Biochemist: A glutamate sits amid the largely hydrophobic site on our target, the Holliday junction nuclease RuvC from unclassified Caudoviricetes. The binder is a nanobody, numbered sequentially rather than by an antibody scheme.

Target: MNDECFRIVGIDPGSHCFGISVIDYDFEKKKFILRHAETFHANRVLTETSMELVLGDRGARHSKCREFLIERLNYFAPQLVSCESAYMKLKFVSAFQSLVEGIVMAREAVWAYKNTLPLFLIDPPTAKKAVGAPGRGGDKESVRKAIKLLIKEKKLLVDDDVVIDDLDEHSIDSIAIGFWLCLKWQLELQGII

Starting nanobody: QVQLVESGGGLVRPGGSLRLSCAASGSDFSFLAMGWYRQAPGKQRELVARILLGGFIKYADSVKGRFTISRDNAKNAVYLQMNSLKPEDTAVYYCNALDLQGGEENYWGQGTQVTVSS

Predicted structure:
Amino acid sequence: MNDECFRIVGIDPGSHCFGISVIDYDFEKKKFILRHAETFHANRVLTETSMELVLGDRGARHSKCREFLIERLNYFAPQLVSCESAYMKLKFVSAFQSLVEGIVMAREAVWAYKNTLPLFLIDPPTAKKAVGAPGRGGDKESVRKAIKLLIKEKKLLVDDDVVIDDLDEHSIDSIAIGFWLCLKWQLELQGII
Amino acid sequence: QVQLVESGGGLVRPGGSLRLSCAASGSDFSFLAMGWYRQAPGKQRELVARILLGGFIKYADSVKGRFTISRDNAKNAVYLQMNSLKPEDTAVYYCNALDLQGGEENYWGQGTQVTVSS
């Protein structure tokens, strides 16, 4: 029997640490399955001196994140992609600027993968609420605990090789971002919206 | 605010074909889930075909195998090819757009009449 699934990738953008998650909807089981989550560490990859001279340190990291994201999108071949939105509560202009640059890079990578595919943006509080975590006021483990509860209650299945406690915060956040879009798509599938 | 304009309706004999078109404007078409609904006199509006986000397509059971929905993002358009038409397909056909990036608002066209009659 052919295992037909609908695949969603969630993105937690950043120039130093770039998180992605892969969640499938299994039409036979009528359940979402977390297939993969990882963090790409752009700050740990050697940068060519000419790239840093032309683009600056932040630009060079964004270029590496772009290459990573394009490769993963082509490999995983998702039908939908979501990404963290720009968030005006950042204290420093350079942090906000870096986030906006990362989102533009993510949109361009999605365009390179499939030029008809929109990039869905979601603010962090709303993504956290989608997994059942506090949108505001939670500690850094609140999202992980919420995801573990979803798995315990079988509202989110998980592949055997994905160990939630081994994932860092960027991978964890990308799961929430992806799951938000999963729930939105499920409502559309069910005709509720 | 999304504007939808349907065209292509008309009178056709049973077994015939029609192709409906819907042009969308006023928003980024790539964020729109597009569909066709119909309403016969005295009945509630019903789904005919819909392209969900990401390309998954749903058809009403009554039209499967006879109708084909498609979209052309370059032209901001969605189409409904209707083959093997039956008298029970007679209805006003409405284009629908759901803007999933905004407030999840539904937009409707004016409707186009399809009449299948001897």

Structural biologist: The structures and binding effects, however plausible, are computed rather than measured. Mutations are always in the nanobody, and the residues they touch are the target's.

Biochemist: Phe31 in CDR1 rests against Pro118, Leu119 and Phe120. What does F31Y do?

Structural biologist: Predicted binding is essentially unchanged, so Phe31 stays. Tyrosine keeps those contacts and hydrogen-bonds to Arg107 and the Leu119 backbone, perhaps only repaying the cost of taking its hydroxyl out of water.

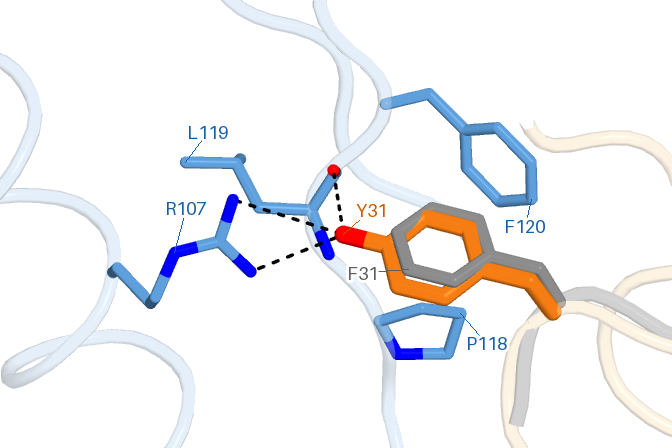
F31Y beside Arg107 and Leu119, with the old side chain gray, the new orange and target residues blue. These views use one predicted model apiece and draw its polar contacts as dashes; the text counts only contacts that most of the models share.

Biochemist: Ser30 touches Pro118. Leu53 in CDR2 meets Leu80 and Phe120, with backbone hydrogen bonds to Trp185 and Glu188. What about S30N with L53F?

Structural biologist: A predicted loss. Phe53 keeps leucine's partners and the binder's Arg50 gains a salt bridge to Glu188, but Asn30 only grazes Thr116 and Pro118, and the binder's Phe31 leaves Phe120. The added ring may crowd its neighbor.

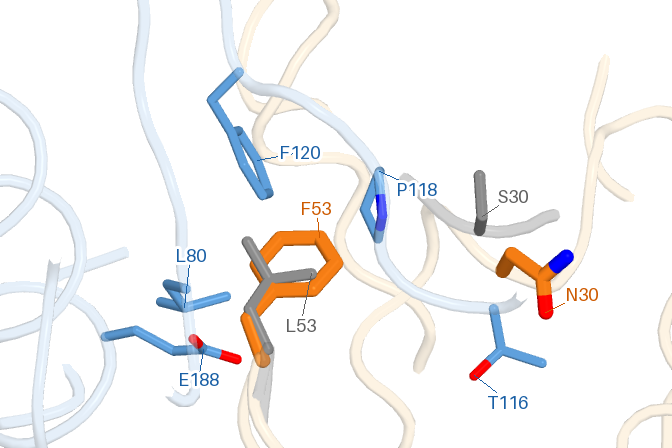
S30N and L53F near target Leu80, Pro118 and Phe120.

Biochemist: And L52V, where leucine lies against Glu188 and Leu189?

Structural biologist: This step brings a predicted loss. Valine touches the same residues, so the contacts don't explain it.

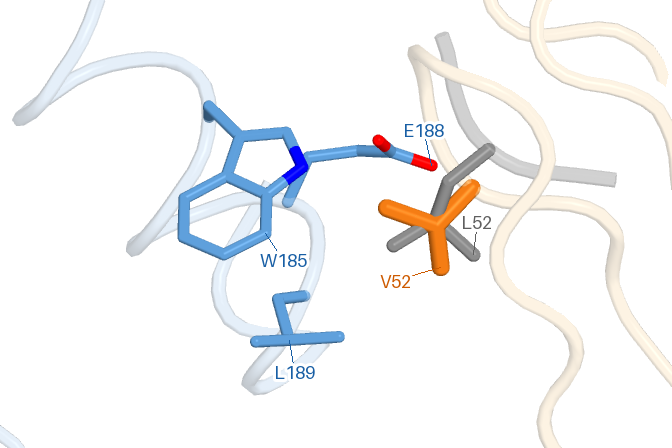
L52V beside target Trp185, Glu188 and Leu189.

Biochemist: Leu100 in CDR3 contacts Lys184. Suppose L100I comes with L53N, beside Leu80 and Phe120?

Structural biologist: The predicted loss is large, and no reliable binding arrangement emerges. Polar asparagine probably suits that greasy patch poorly, though Ile100 may contribute.

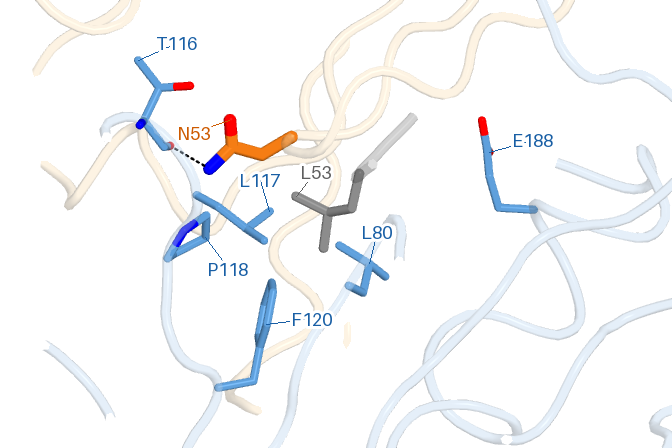
L53N near target Leu80 and Phe120.

Biochemist: Arg50 just brushes Glu188, and Gly54 skims Phe6, Gln79 and Leu80. How do R50Q and G54R fare?

Structural biologist: They give a large predicted loss, leaving the nanobody's placement uncertain. Arginine may not fit where glycine sits, and glutamine removes a positive charge near the target's glutamate.

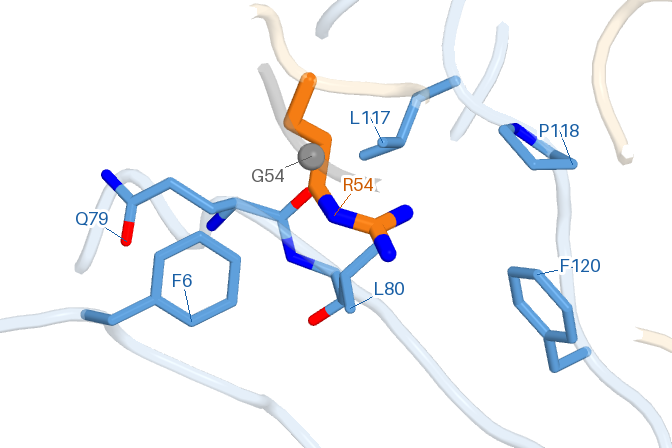
G54R overlaid on the earlier pose, near target Phe6, Gln79 and Leu80.

Biochemist: Gln101 hardly reaches Phe120. What happens with Q101Y?

Structural biologist: A large predicted loss follows. There is no dependable complex to explain it, though the ring might disturb the CDR3 loop.

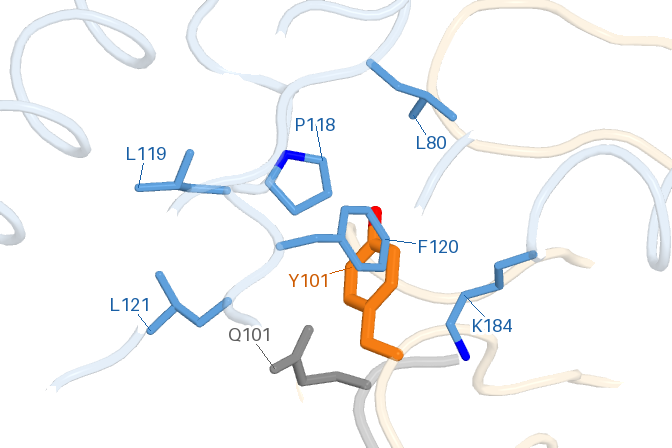
Q101Y overlaid on the earlier pose, near target Phe120 and Leu121.

Biochemist: Take A33N, at the fringe of Glu188, with L53R, against Leu80 and Phe120.

Structural biologist: Again the predicted loss is large, with no trustworthy pose. Burying a charge in that hydrophobic patch is probably costly, but Asn33 could also interfere.

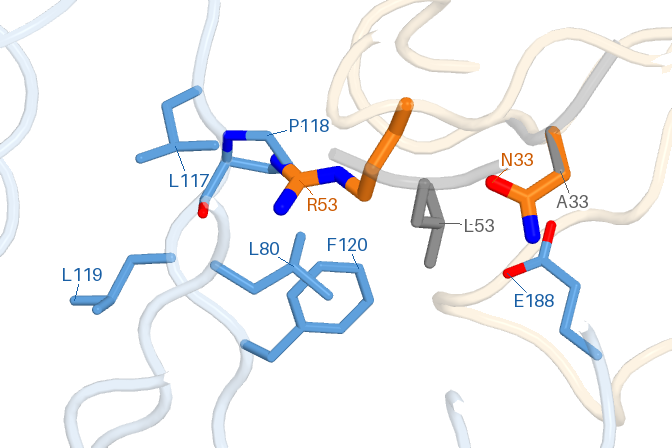
A33N and L53R overlaid on the earlier pose, near target Leu80, Phe120 and Glu188.

Biochemist: What about S30G, against Pro118, with L53I, at that same patch?

Structural biologist: That is a predicted gain, making this the best design so far. Ile53 keeps leucine's contacts and also leans on Glu188, while Gly30 nearly lets go of Pro118. Elsewhere in the binder, Arg50 forms a salt bridge with Glu188 and Leu100 reaches Phe120. Isoleucine's branching may seat the loop better, though neither mutation is tested alone.

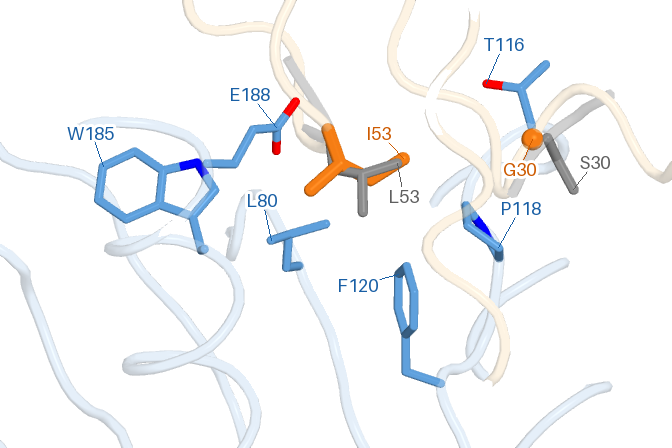
S30G and L53I near target Leu80, Pro118 and Phe120.

Biochemist: In that design, Leu100 touches Phe120 and Lys184. What does L100Y do?

Structural biologist: It yields a predicted gain and is carried forward. Tyrosine keeps both partners, adds Leu181 and Glu188, and makes a hydrogen bond to Glu188 and a backbone one to Lys184. Its ring likely fills the space while its hydroxyl satisfies the carboxylate.

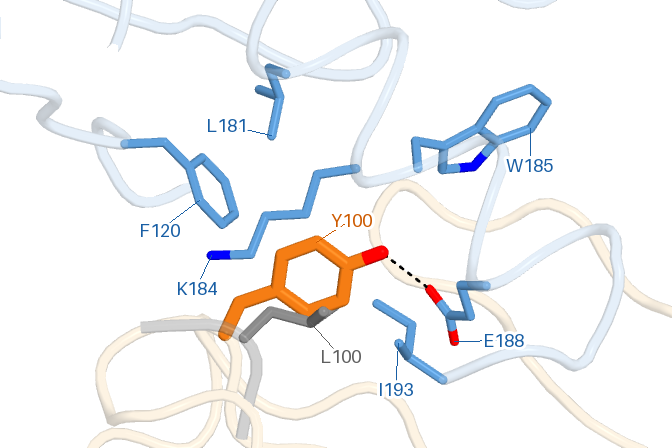
L100Y among target Phe120, Leu181, Lys184 and Glu188.

Biochemist: Leu52 now contacts Trp185, Glu188 and Leu189, and Leu98 contacts Glu188 and Ile193. How about L52I with L98F?

Structural biologist: A large predicted loss. Ile52 gives up Trp185 and Phe98 gives up Glu188. The binder's Tyr100 loses Leu181 and its backbone bond to Lys184, although Gln101 gains a bond to the target's Leu121 backbone. The altered shapes may disrupt a close fit.

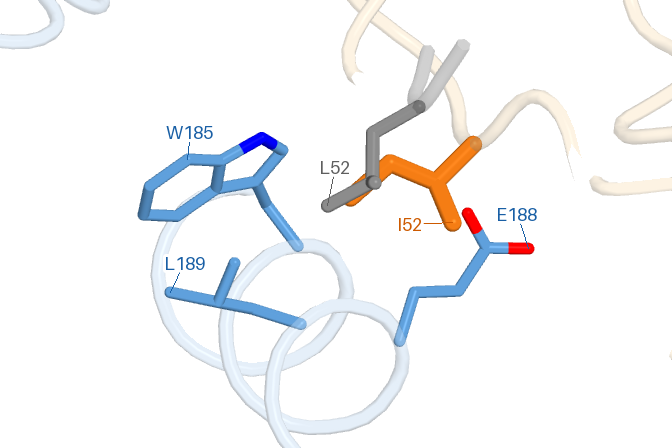
L52I beside target Trp185, Glu188 and Leu189.

Biochemist: Ile53 covers Leu80 and Phe120, while Tyr100 spans Phe120, Leu181, Lys184 and Glu188. What comes of I53F with Y100L?

Structural biologist: Against the best design so far, the predicted loss is large. Phe53 retains its partners, but Leu100 holds only Lys184, and the binder's Leu52 and Phe56 slip off Trp185. Losing tyrosine likely explains part of it.

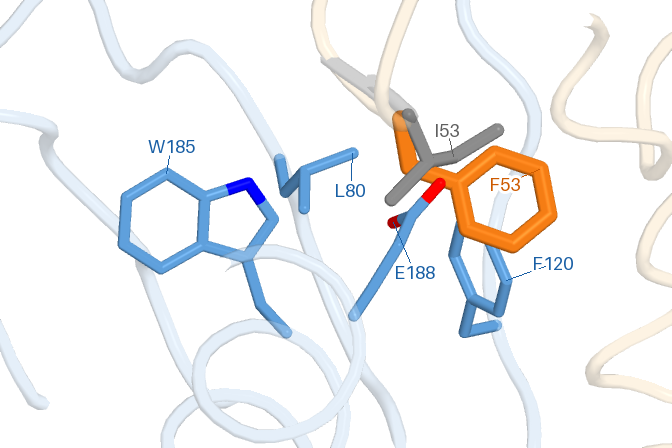
I53F beside target Leu80, Phe120 and Trp185.

Biochemist: Gly30 grazes Thr116, Pro118 and Phe120, and Glu104 lies along Lys184, forming a salt bridge. What about G30S with E104M?

Structural biologist: The pair gives a predicted gain, and both stay. Ser30 regains Pro118, Met104 lies along Lys184 without the bridge, and the binder's Phe56 reaches Met1, though Tyr100 loses its backbone bond to the target. An exposed salt bridge may be worth little, with methionine suiting lysine's hydrocarbon stem, but either mutation could be responsible.

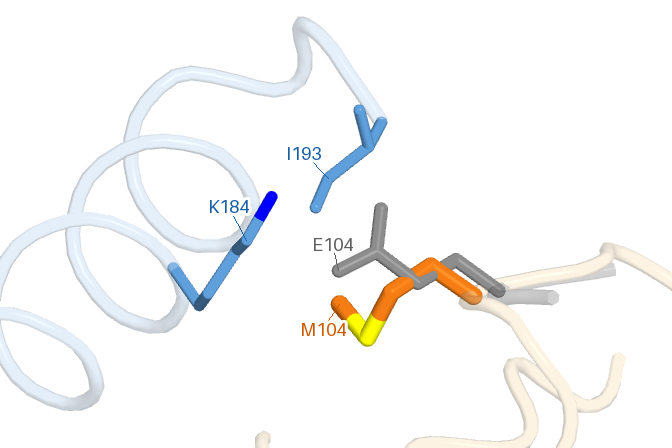
E104M near target Lys184 and Ile193.

Biochemist: And L98W, where leucine touches Glu188 and Ile193?

Structural biologist: This step shows a large predicted loss. Tryptophan keeps only Ile193, and the binder's Phe56 leaves Met1. The indole is probably too bulky here.

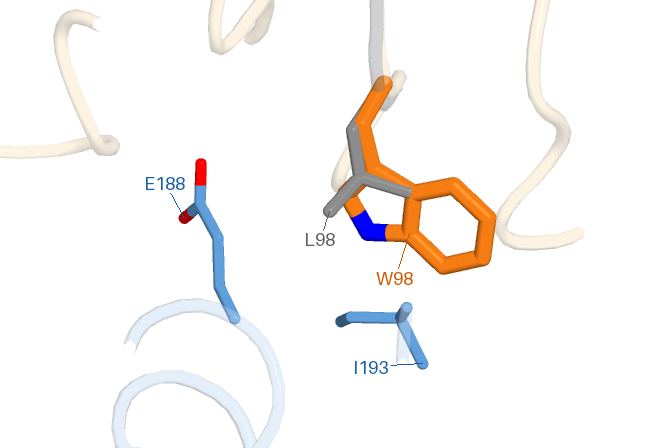
L98W beside target Glu188 and Ile193.

Biochemist: Suppose that leucine takes L98I, together with Y100F, where tyrosine contacts Phe120 and Leu181 and hydrogen-bonds to Glu188?

Structural biologist: The result is a predicted loss. Ile98 keeps only Ile193. Phe100 picks up Lys184 and Ile193 but loses Leu181 and the hydrogen bond. The missing hydroxyl may matter, although its effect can't be separated from that of Ile98.

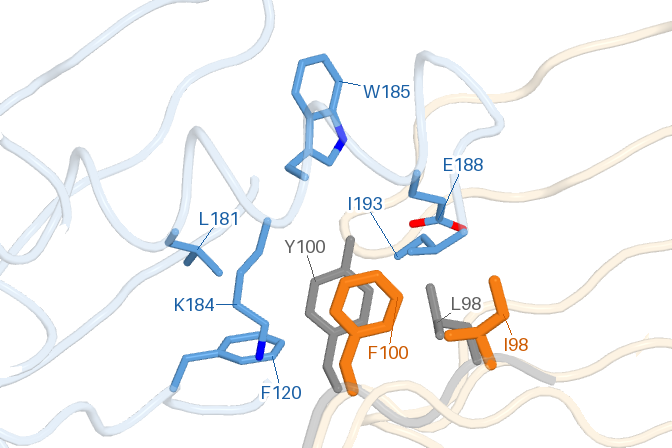
L98I and Y100F near target Leu181, Glu188 and Ile193.

Biochemist: Phe31 still rests on Pro118, Leu119 and Phe120, and Ile57 scarcely meets Met1. What do F31D and I57K do?

Structural biologist: They produce a large predicted loss, with no convincing placement. Aspartate is probably a poor substitute for a ring on that nonpolar surface, though Lys57 may share the blame.

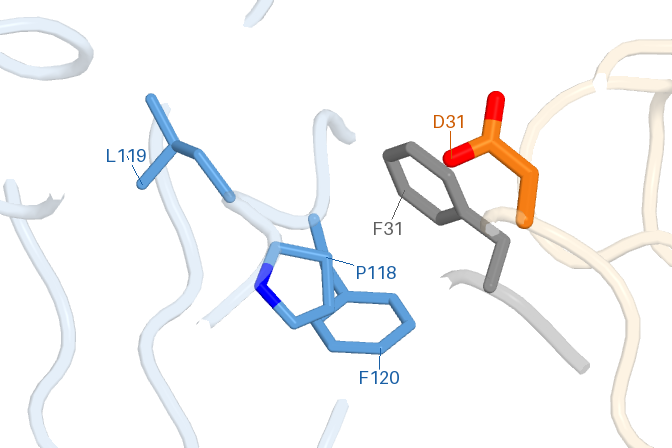
F31D beside target Pro118, Leu119 and Phe120.

Biochemist: Which design comes out best overall?

Structural biologist: The one carrying L53I, L100Y and E104M, with serine back at position 30. It shows a large predicted gain over the start and a confidently modelled interface.

Final nanobody: QVQLVESGGGLVRPGGSLRLSCAASGSDFSFLAMGWYRQAPGKQRELVARILIGGFIKYADSVKGRFTISRDNAKNAVYLQMNSLKPEDTAVYYCNALDYQGGMENYWGQGTQVTVSS

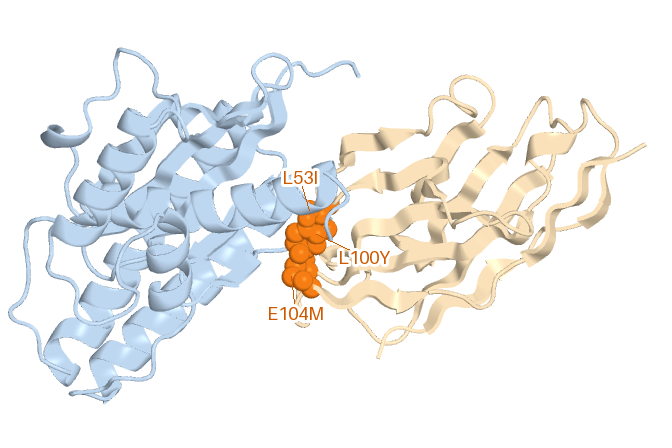
The final complex, with the target pale blue, the nanobody pale orange and side chains that differ from the start as orange spheres.

Biochemist: So what does this target want from a binder?

Structural biologist: The predictions favor closely fitted hydrophobic side chains, plus polar partners for the target's Glu188. On the nanobody, that means an aromatic ring at 31 over Pro118 to Phe120, isoleucine at 53 against Leu80 and Phe120, leucines at 52 and 98 flanking Glu188, and Phe56 against Phe27, Trp185 and Leu189. Arg50 and Tyr100 supply the binder's salt bridge and hydrogen bond to that glutamate, while position 104 can be methionine and needs no charge.

They disfavor valine at 52, tryptophan at 98 and tyrosine at 101. Paired mutations also suggest, less certainly, avoiding charge at 31, polar or aromatic side chains at 53, and bulk at 54.